The target is the HTH-type transcriptional regulator MhqR from Ferrimicrobium.

Target sequence: MQECASSKVKTATLGAFRSLLGAHARLLWQLDLELNASHGLSFADFEVLLHLYSAEGGELRLSELAELALVSRSALSRRIDSLVGQGWVSRRSCPTDRRGTFAVLTETGRMKVDESVVTHDAVLTRMLSKRLGDEDLGTLQKMLDEVVDRE

Starting minibinder: MNARKILDLTLELFNRAGVPVDEDEFFNFGYAMYAELKSQNQEDEETKREFVKHFLRFLFFYFGGGSQEEFDRLLSSISPEEFQEFLDLLD

This is the structural model for those sequences.
Amino acid sequence: MQECASSKVKTATLGAFRSLLGAHARLLWQLDLELNASHGLSFADFEVLLHLYSAEGGELRLSELAELALVSRSALSRRIDSLVGQGWVSRRSCPTDRRGTFAVLTETGRMKVDESVVTHDAVLTRMLSKRLGDEDLGTLQKMLDEVVDRE
Amino acid sequence: MNARKILDLTLELFNRAGVPVDEDEFFNFGYAMYAELKSQNQEDEETKREFVKHFLRFLFFYFGGGSQEEFDRLLSSISPEEFQEFLDLLD
Repeated sequence: MQECASSKVKTATLGAFRSLLGAHARLLWQLDLELNASHGLSFADFEVLLHLYSAEGGELRLSELAELALVSRSALSRRIDSLVGQGWVSRRSCPTDRRGTFAVLTETGRMKVDESVVTHDAVLTRMLSKRLGDEDLGTLQKMLDEVVDRE
Repeated sequence: MNARKILDLTLELFNRAGVPVDEDEFFNFGYAMYAELKSQNQEDEETKREFVKHFLRFLFFYFGGGSQEEFDRLLSSISPEEFQEFLDLLD
């Protein structure tokens, strides 16, 4: 006889889940608000630019970028088209793999990150660094990495 | 129930504008964003209007709705009566 899996979630689990959702929502709201106000950027666009900025050579495969995105996967292609239209990103096809397309940060896109990352960092410092301290931030990262890892 | 009503209005607006959304993802994320919108509640009506616009702009870009020009067009398509409905649901 197969034992029935419990459908009841422990109070501690629900509490942690709600706190994670709340923190995520609050951070994204504030990042988007201040990036838009200071630089005319959505957080969703800034995050794509930041991933590219951080990558070797300023480029990533679209498949890699989709995995790194903090926004819906359905949105990535439209977002890339918008960023190309702004002149911040270009597309590069892989000569040896026709399905391989890279998003490439342009010089103008790099300059946009340079000016906007100050705002991004200030928000994170105010909302995370000053509230949690370095030891607690390290512990938080380790705990969340456990949740993100698949078996 | 105001959270659900605001999200229903937003989804209807996005559907009118041709913004492709997965409804389950939209509502799951949207409830969290409504909580942020509500926490920004202000007595000043002009500030309330700006936060509603921010809420809509955030969700529009998050779901890949398009360019700033497309968002501006979406925003212009909202009648004063519809926009007042958003404001009333914040109270």

All structures and binding changes described here are computational predictions, unconfirmed by measurement.

## Step 1: Y62N

Binder Tyr62, in helix 3, rests against target Val71 and hydrogen-bonds through its backbone to target Arg79. Asparagine here is predicted to weaken binding, so the starting design remains the parent. The mutant cannot be placed reliably on the target, leaving only the guess that, in this background, nothing compensates for the lost ring.

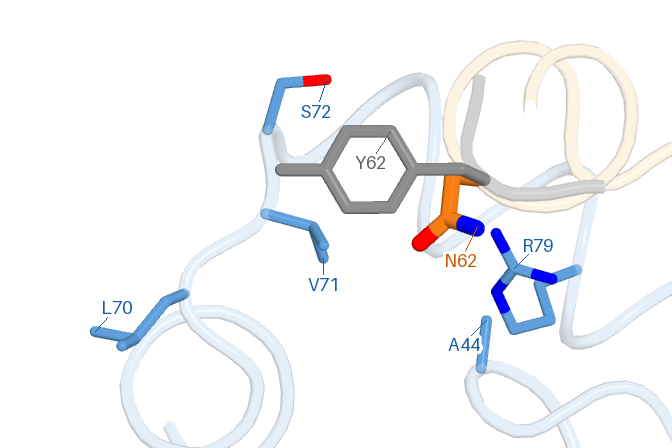
Y62N near target Val71 and Arg79, with the old side chain gray, the new one orange and target residues blue. These views use one predicted model apiece and draw its polar contacts as dashes; the text counts only contacts that most of the models share.

## Step 2: F51N

Phe51, in binder helix 3, is one of several side chains surrounding target Trp29. With asparagine the modelled interface improves, and this becomes the parent. Asn51 only grazes Trp29, while binder Phe29 gains contact with target His24. Removing a bulky ring may let the neighbouring helix settle better.

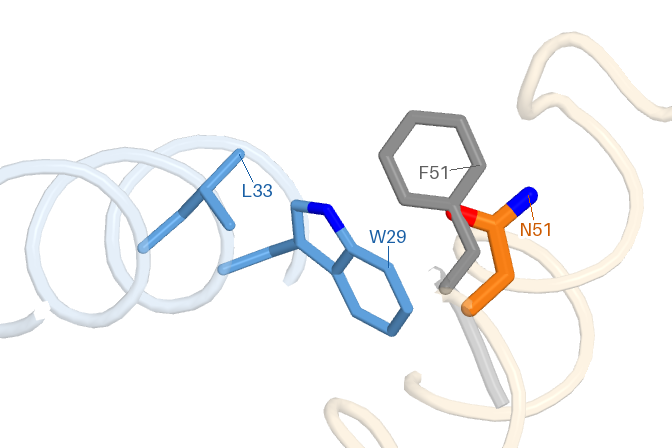
F51N beside target Trp29 and Leu33.

## Step 3: F61W/F63H/S67V

In binder helix 3, Phe61 lies against target Ser42, its backbone bonded to Arg79, and Phe63 skims target Ala75 and Arg78. Binder loop residue Ser67 just reaches target Ser82. The combination is predicted to be strongly deleterious and is dropped.

Trp61 meets target Ala44 instead, Val67 leans on Ser82, and His63 has no stable partner. Binder positions 61 and 62 lose their backbone bonds to Arg79, and binder Arg57 its bond to target Asn36. Helix 3 may be displaced, though no single mutation can be blamed.

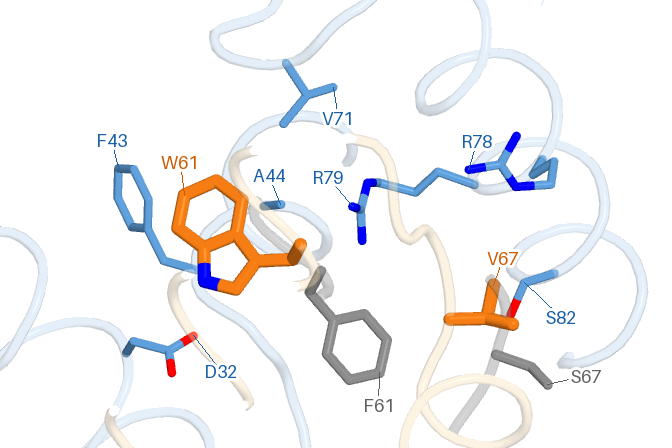
F61W and S67V with target Ala44, Arg79 and Ser82.

## Step 4: L37I

Leu37, in binder helix 2, sits against target Trp29. Predicted affinity is lower with isoleucine, so leucine stays. Ile37 still touches Trp29, and the contacts do not explain the difference; branching closer to the backbone may suit this helical site less well.

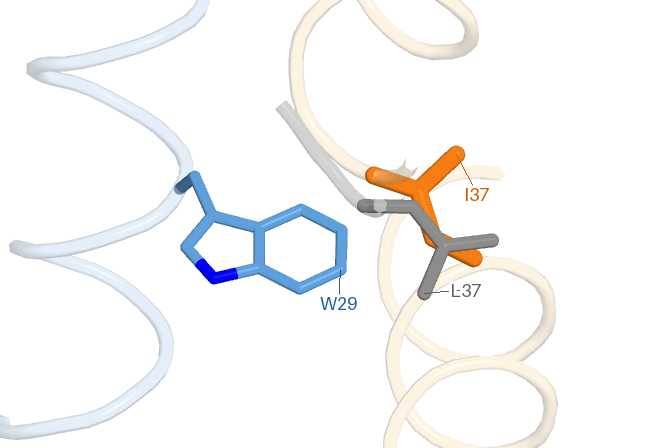
L37I next to target Trp29.

## Step 5: E36R

Binder Glu36, in helix 2, lies along target Arg26 and Trp29 and forms a salt bridge with Arg26. The arginine variant is expected to be a much weaker binder and is discarded. Arg36 still reaches both residues, plus target Ala25, but brings a positive charge close to Arg26. Exchanging attraction for repulsion is the likely cost.

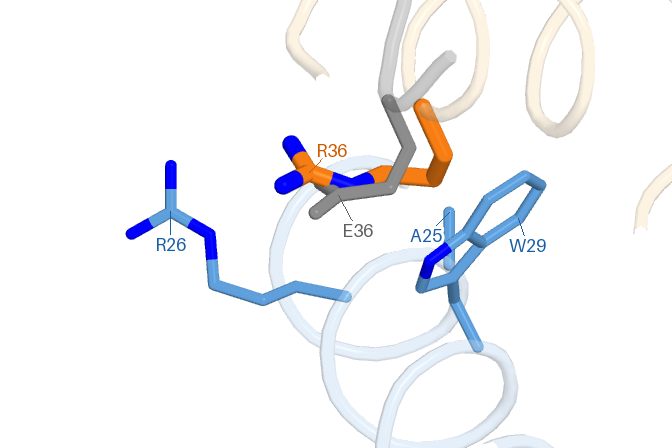
E36R with target Ala25, Arg26 and Trp29.

## Step 6: F55E

Phe55, in binder helix 3, also contacts target Trp29. Glutamate is predicted to weaken binding greatly, and the parent stands. No trustworthy bound arrangement emerges. Presumably a carboxylate, which is costly to strip of water, substitutes poorly for a nonpolar ring beside the indole.

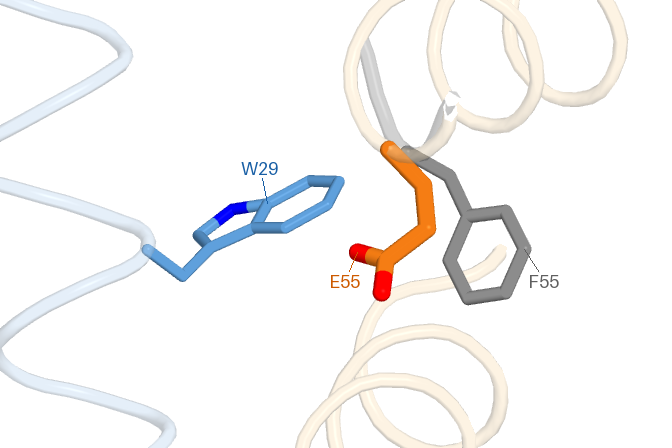
F55E beside target Trp29.

## Step 7: A32P

Binder Ala32, in helix 2, makes glancing contact with target Leu21 and Ala25. Proline is predicted to be neutral and is not kept. Pro32 sits more firmly on Leu21, and the backbone of binder Phe63 gains a hydrogen bond to target Arg78. These gains may be offset by the strain proline usually brings to a helix.

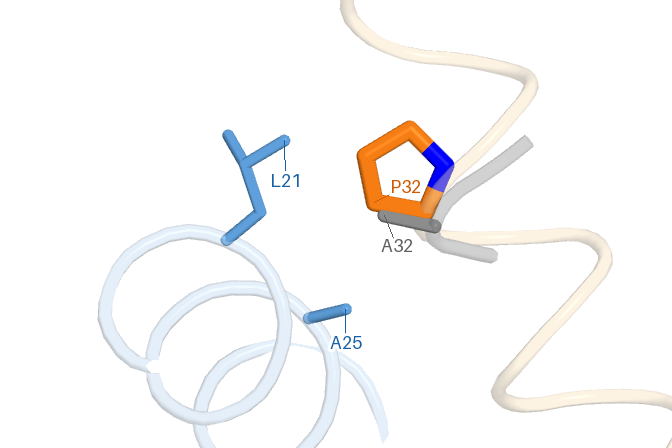
A32P near target Leu21 and Ala25.

## Step 8: S67R

Ser67, in the binder loop after helix 3, brushes target Ser82. Arginine leaves predicted affinity about the same, and the parent is retained. Arg67 lies against Ser82, binder Ser39 hydrogen-bonds to target Arg26, and binder Glu70 pairs with target Arg78. The added contacts bring no evident benefit, perhaps because water competes for them.

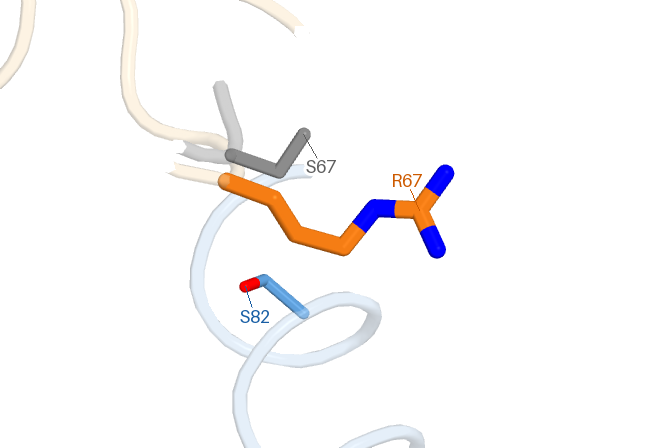
S67R next to target Ser82.

## Step 9: S67P

The same binder serine, at the fringe of target Ser82, now becomes proline. The modelled interface is essentially no better or worse, so serine stays. Pro67 only skims target Ser82 and Gln86, while binder Phe61 picks up target Asp45. Tolerance of both arginine and proline suggests that position 67 contributes little.

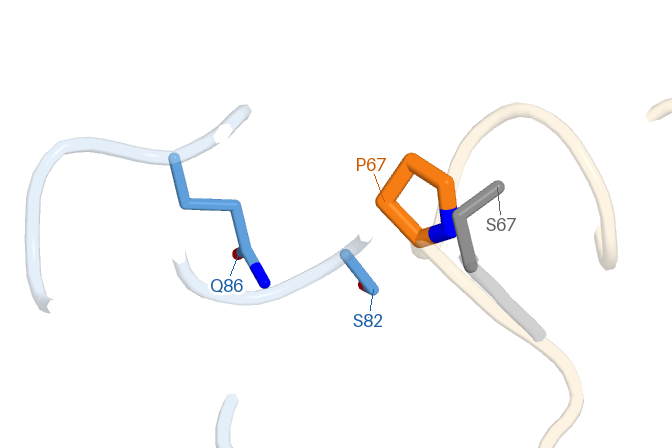
S67P with target Ser82 and Gln86.

## Step 10: H54Q

His54, in binder helix 3, nestles among target Trp29, Asp32 and Leu33. Glutamine is predicted to strengthen binding greatly and joins F51N in the parent.

Gln54 stays against Trp29 and Leu33 while hydrogen-bonding to the Trp29 backbone and to Asp32. Further off, binder Gly65 forms a main-chain bond with target Arg79, and binder Glu70 a salt bridge with target Arg78. That bridge also appeared in neutral step 8, so the likelier explanation is that the flexible amide reaches the target helix's polar groups better than a rigid imidazole does.

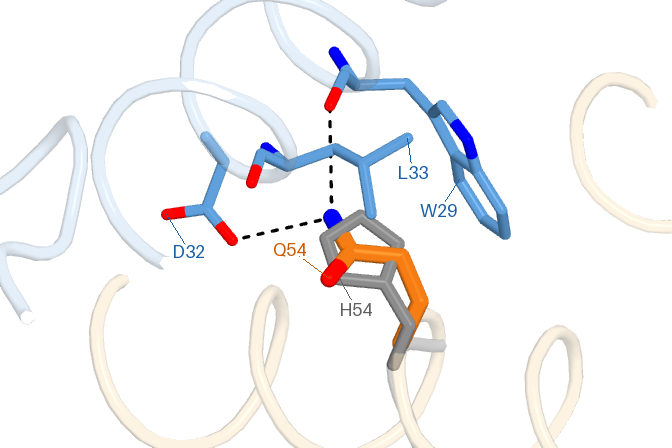
H54Q among target Trp29, Asp32 and Leu33.

## Step 11: Y62N/F63V/G66A

These mutations cover the end of binder helix 3 and the following loop. Tyr62 bonds through its backbone to target Arg79, Phe63 lightly touches target Ala75 and Arg79, and Gly66 grazes target Arg78 and Ser82. Together they are predicted to be beneficial, and all are carried forward.

Asn62 keeps the Arg79 bond, rests on target Ala44, and hydrogen-bonds to target Asp32 and the backbone of Phe43 and Ala44. The Val63 backbone bonds to target Ser72, while Ala66 stays peripheral. Binder Glu25 engages the target loop from Ser72 to Ser74, although binder Gly65 loses its Arg79 bond.

The new polar network plausibly explains the gain, but no mutation is isolated. Y62N alone was predicted to be deleterious in step 1, so its effect seems to depend on its companions, the changed parent, or both.

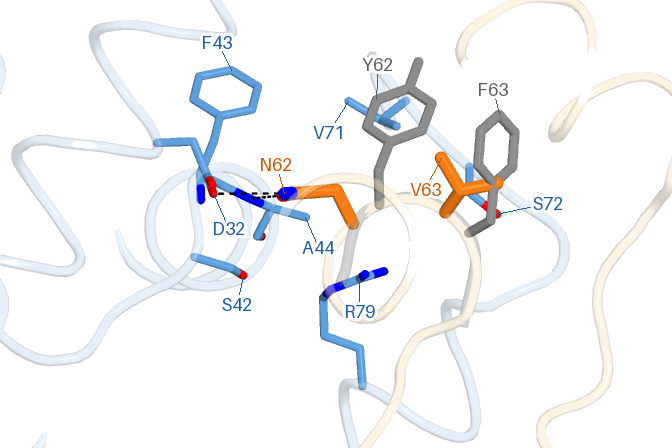
Y62N and F63V with target Asp32, Phe43, Ala44, Ser72 and Arg79.

## Step 12: N62F/G64D/E70A

Binder Asn62 links target Asp32, Phe43, Ala44 and Arg79. Target Arg78 is held by the backbone of binder Gly64, in helix 3, and a salt bridge from Glu70, in helix 4. The modelled interface deteriorates sharply, and the set is rejected.

Phe62 merely brushes Arg79, Ala70 has no lasting contact, and binder Glu25 releases target Ser72 and Arg73. Asp64 supplies a replacement salt bridge to Arg78, apparently too little to repay the lost hydrogen bonds.

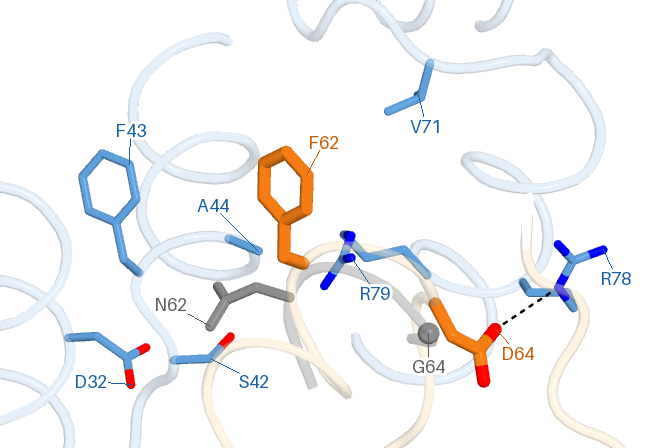
N62F and G64D near target Asp32, Ala44, Arg78 and Arg79.

## Step 13: R57E

Arg57, in binder helix 3, forms a salt bridge with target Asp32 and hydrogen-bonds to that residue's backbone and to target Asn36. Reversing the charge lowers predicted affinity, so arginine remains. Glu57 still bonds to Asn36 but puts a carboxylate near Asp32, which probably repels it.

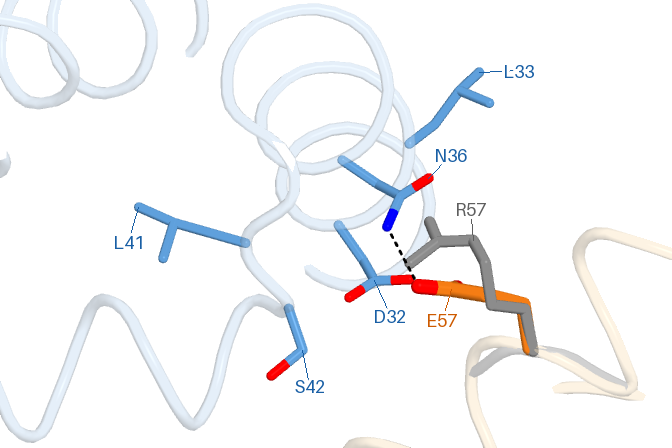
R57E beside target Asp32 and Asn36.

## Step 14: F58V

Binder Phe58, in helix 3, covers target Leu28 and Asp32. With valine the design is expected to be a far weaker binder and is set aside. Val58 touches the same residues, and binder Phe29, Asn51 and Arg57 gain packing nearby, but binder Glu25 loses target Ser72 and Arg73. The binder may shift to fill the space left by the ring, at the expense of those loop contacts.

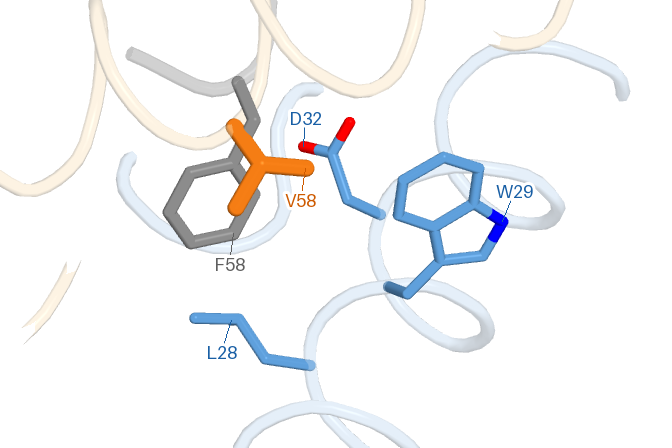
F58V with target Leu28, Trp29 and Asp32.

## Step 15: F29Y

Phe29, in binder helix 2, contacts target His24 and Val71. Tyrosine is predicted to be neutral, and the parent is unchanged. Tyr29 preserves both contacts and hydrogen-bonds to the backbone of target Leu70, while binder Arg57 loses its hydrogen bonds to target Asn36 and the Asp32 backbone. Gain and loss may roughly cancel.

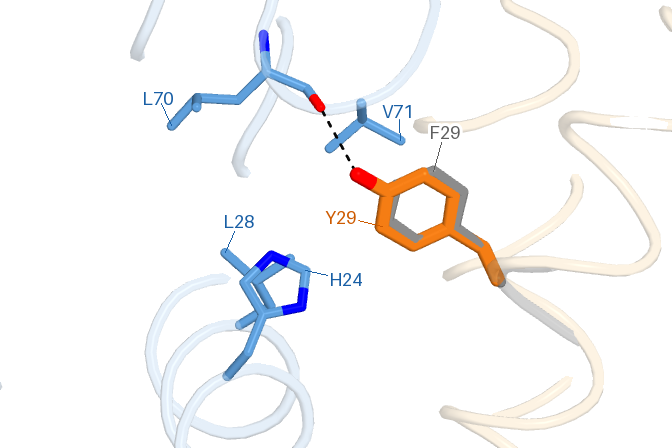
F29Y near target His24, Leu70 and Val71.

## Step 16: F29L/D44N/N62R

Binder Phe29 rests on target His24 and Val71, binder loop residue Asp44 has no persistent partner, and binder Asn62 bonds to target Asp32, Phe43, Ala44 and Arg79. Predicted affinity is much lower with these mutations, and none is kept.

Leu29 loses steady contact, Asn44 gains none, and Arg62 trades the asparagine's network for a salt bridge with target Glu47. Binder Glu25 again lets go of target Ser72 and Arg73, though binder Gly65 and Ala66 gain contacts with target Arg79 and Arg78. Positions 29 and 62 are the likely sources of the loss, but their shares cannot be separated.

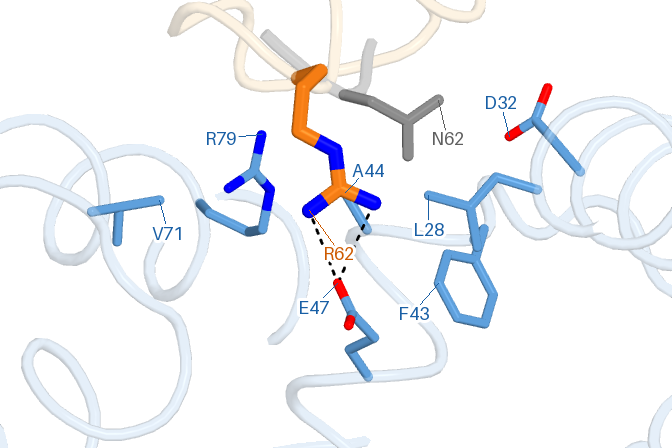
N62R with target Asp32, Phe43, Ala44, Glu47 and Arg79.

## Step 17: Q68S

Gln68, in binder helix 4, makes no sustained contact with the target. Serine is predicted to leave binding about the same and is not adopted. Ser68 finds no partner either, which probably explains the indifference.

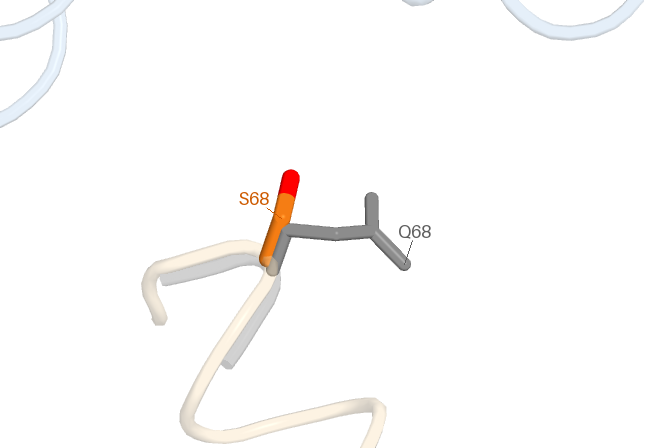
Q68S, with no target residue near enough to be drawn.

## The final design

The best design is the parent from step 11, carrying F51N/H54Q/Y62N/F63V/G66A. Its interface is modelled with confidence, and it is expected to be a much stronger binder than the starting design.

Final sequence: MNARKILDLTLELFNRAGVPVDEDEFFNFGYAMYAELKSQNQEDEETKRENVKQFLRFLFFNVGGASQEEFDRLLSSISPEEFQEFLDLLD

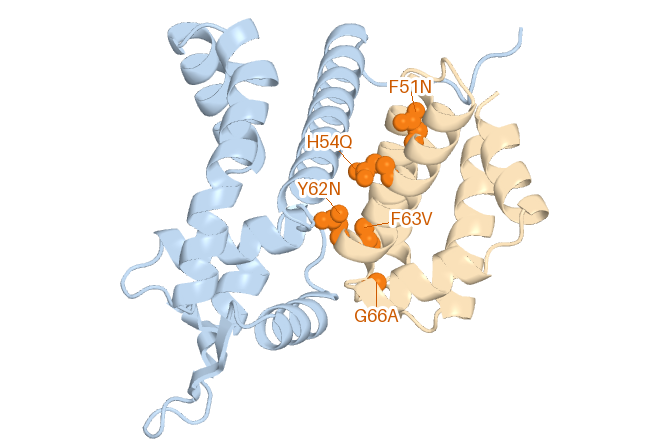
The whole final complex, with the target pale blue, the binder pale orange and side chains that differ from the start as orange spheres.

## What this target wants

The predictions favor nonpolar cover for the target helix around His24, Ala25, Leu28 and Trp29. The binder provides it with an aromatic ring at 29, Met33, Leu37, Phe55 and Phe58, although asparagine does better than phenylalanine at 51.

Around that patch, they favor matched charges: binder Glu36 against target Arg26, and binder Arg57 against target Asp32. Glutamine at 54, bonding to target Asp32 and the Trp29 backbone, gives the largest predicted gain from a single mutation. In the final context, binder Asn62 extends this network, Glu25 holds the target's Ser72 loop, and the backbone at the end of helix 3 engages target Arg78 and Arg79.

The predictions argue against reversing the charge at binder positions 36 or 57, placing glutamate at 55, shrinking 58 to valine or using isoleucine at 37. They also disfavor the tested combinations that enlarge Phe61 or replace Asn62 with a bulky residue. The single substitutions tried at peripheral binder positions 32, 67 and 68 offer little, even when they add contacts.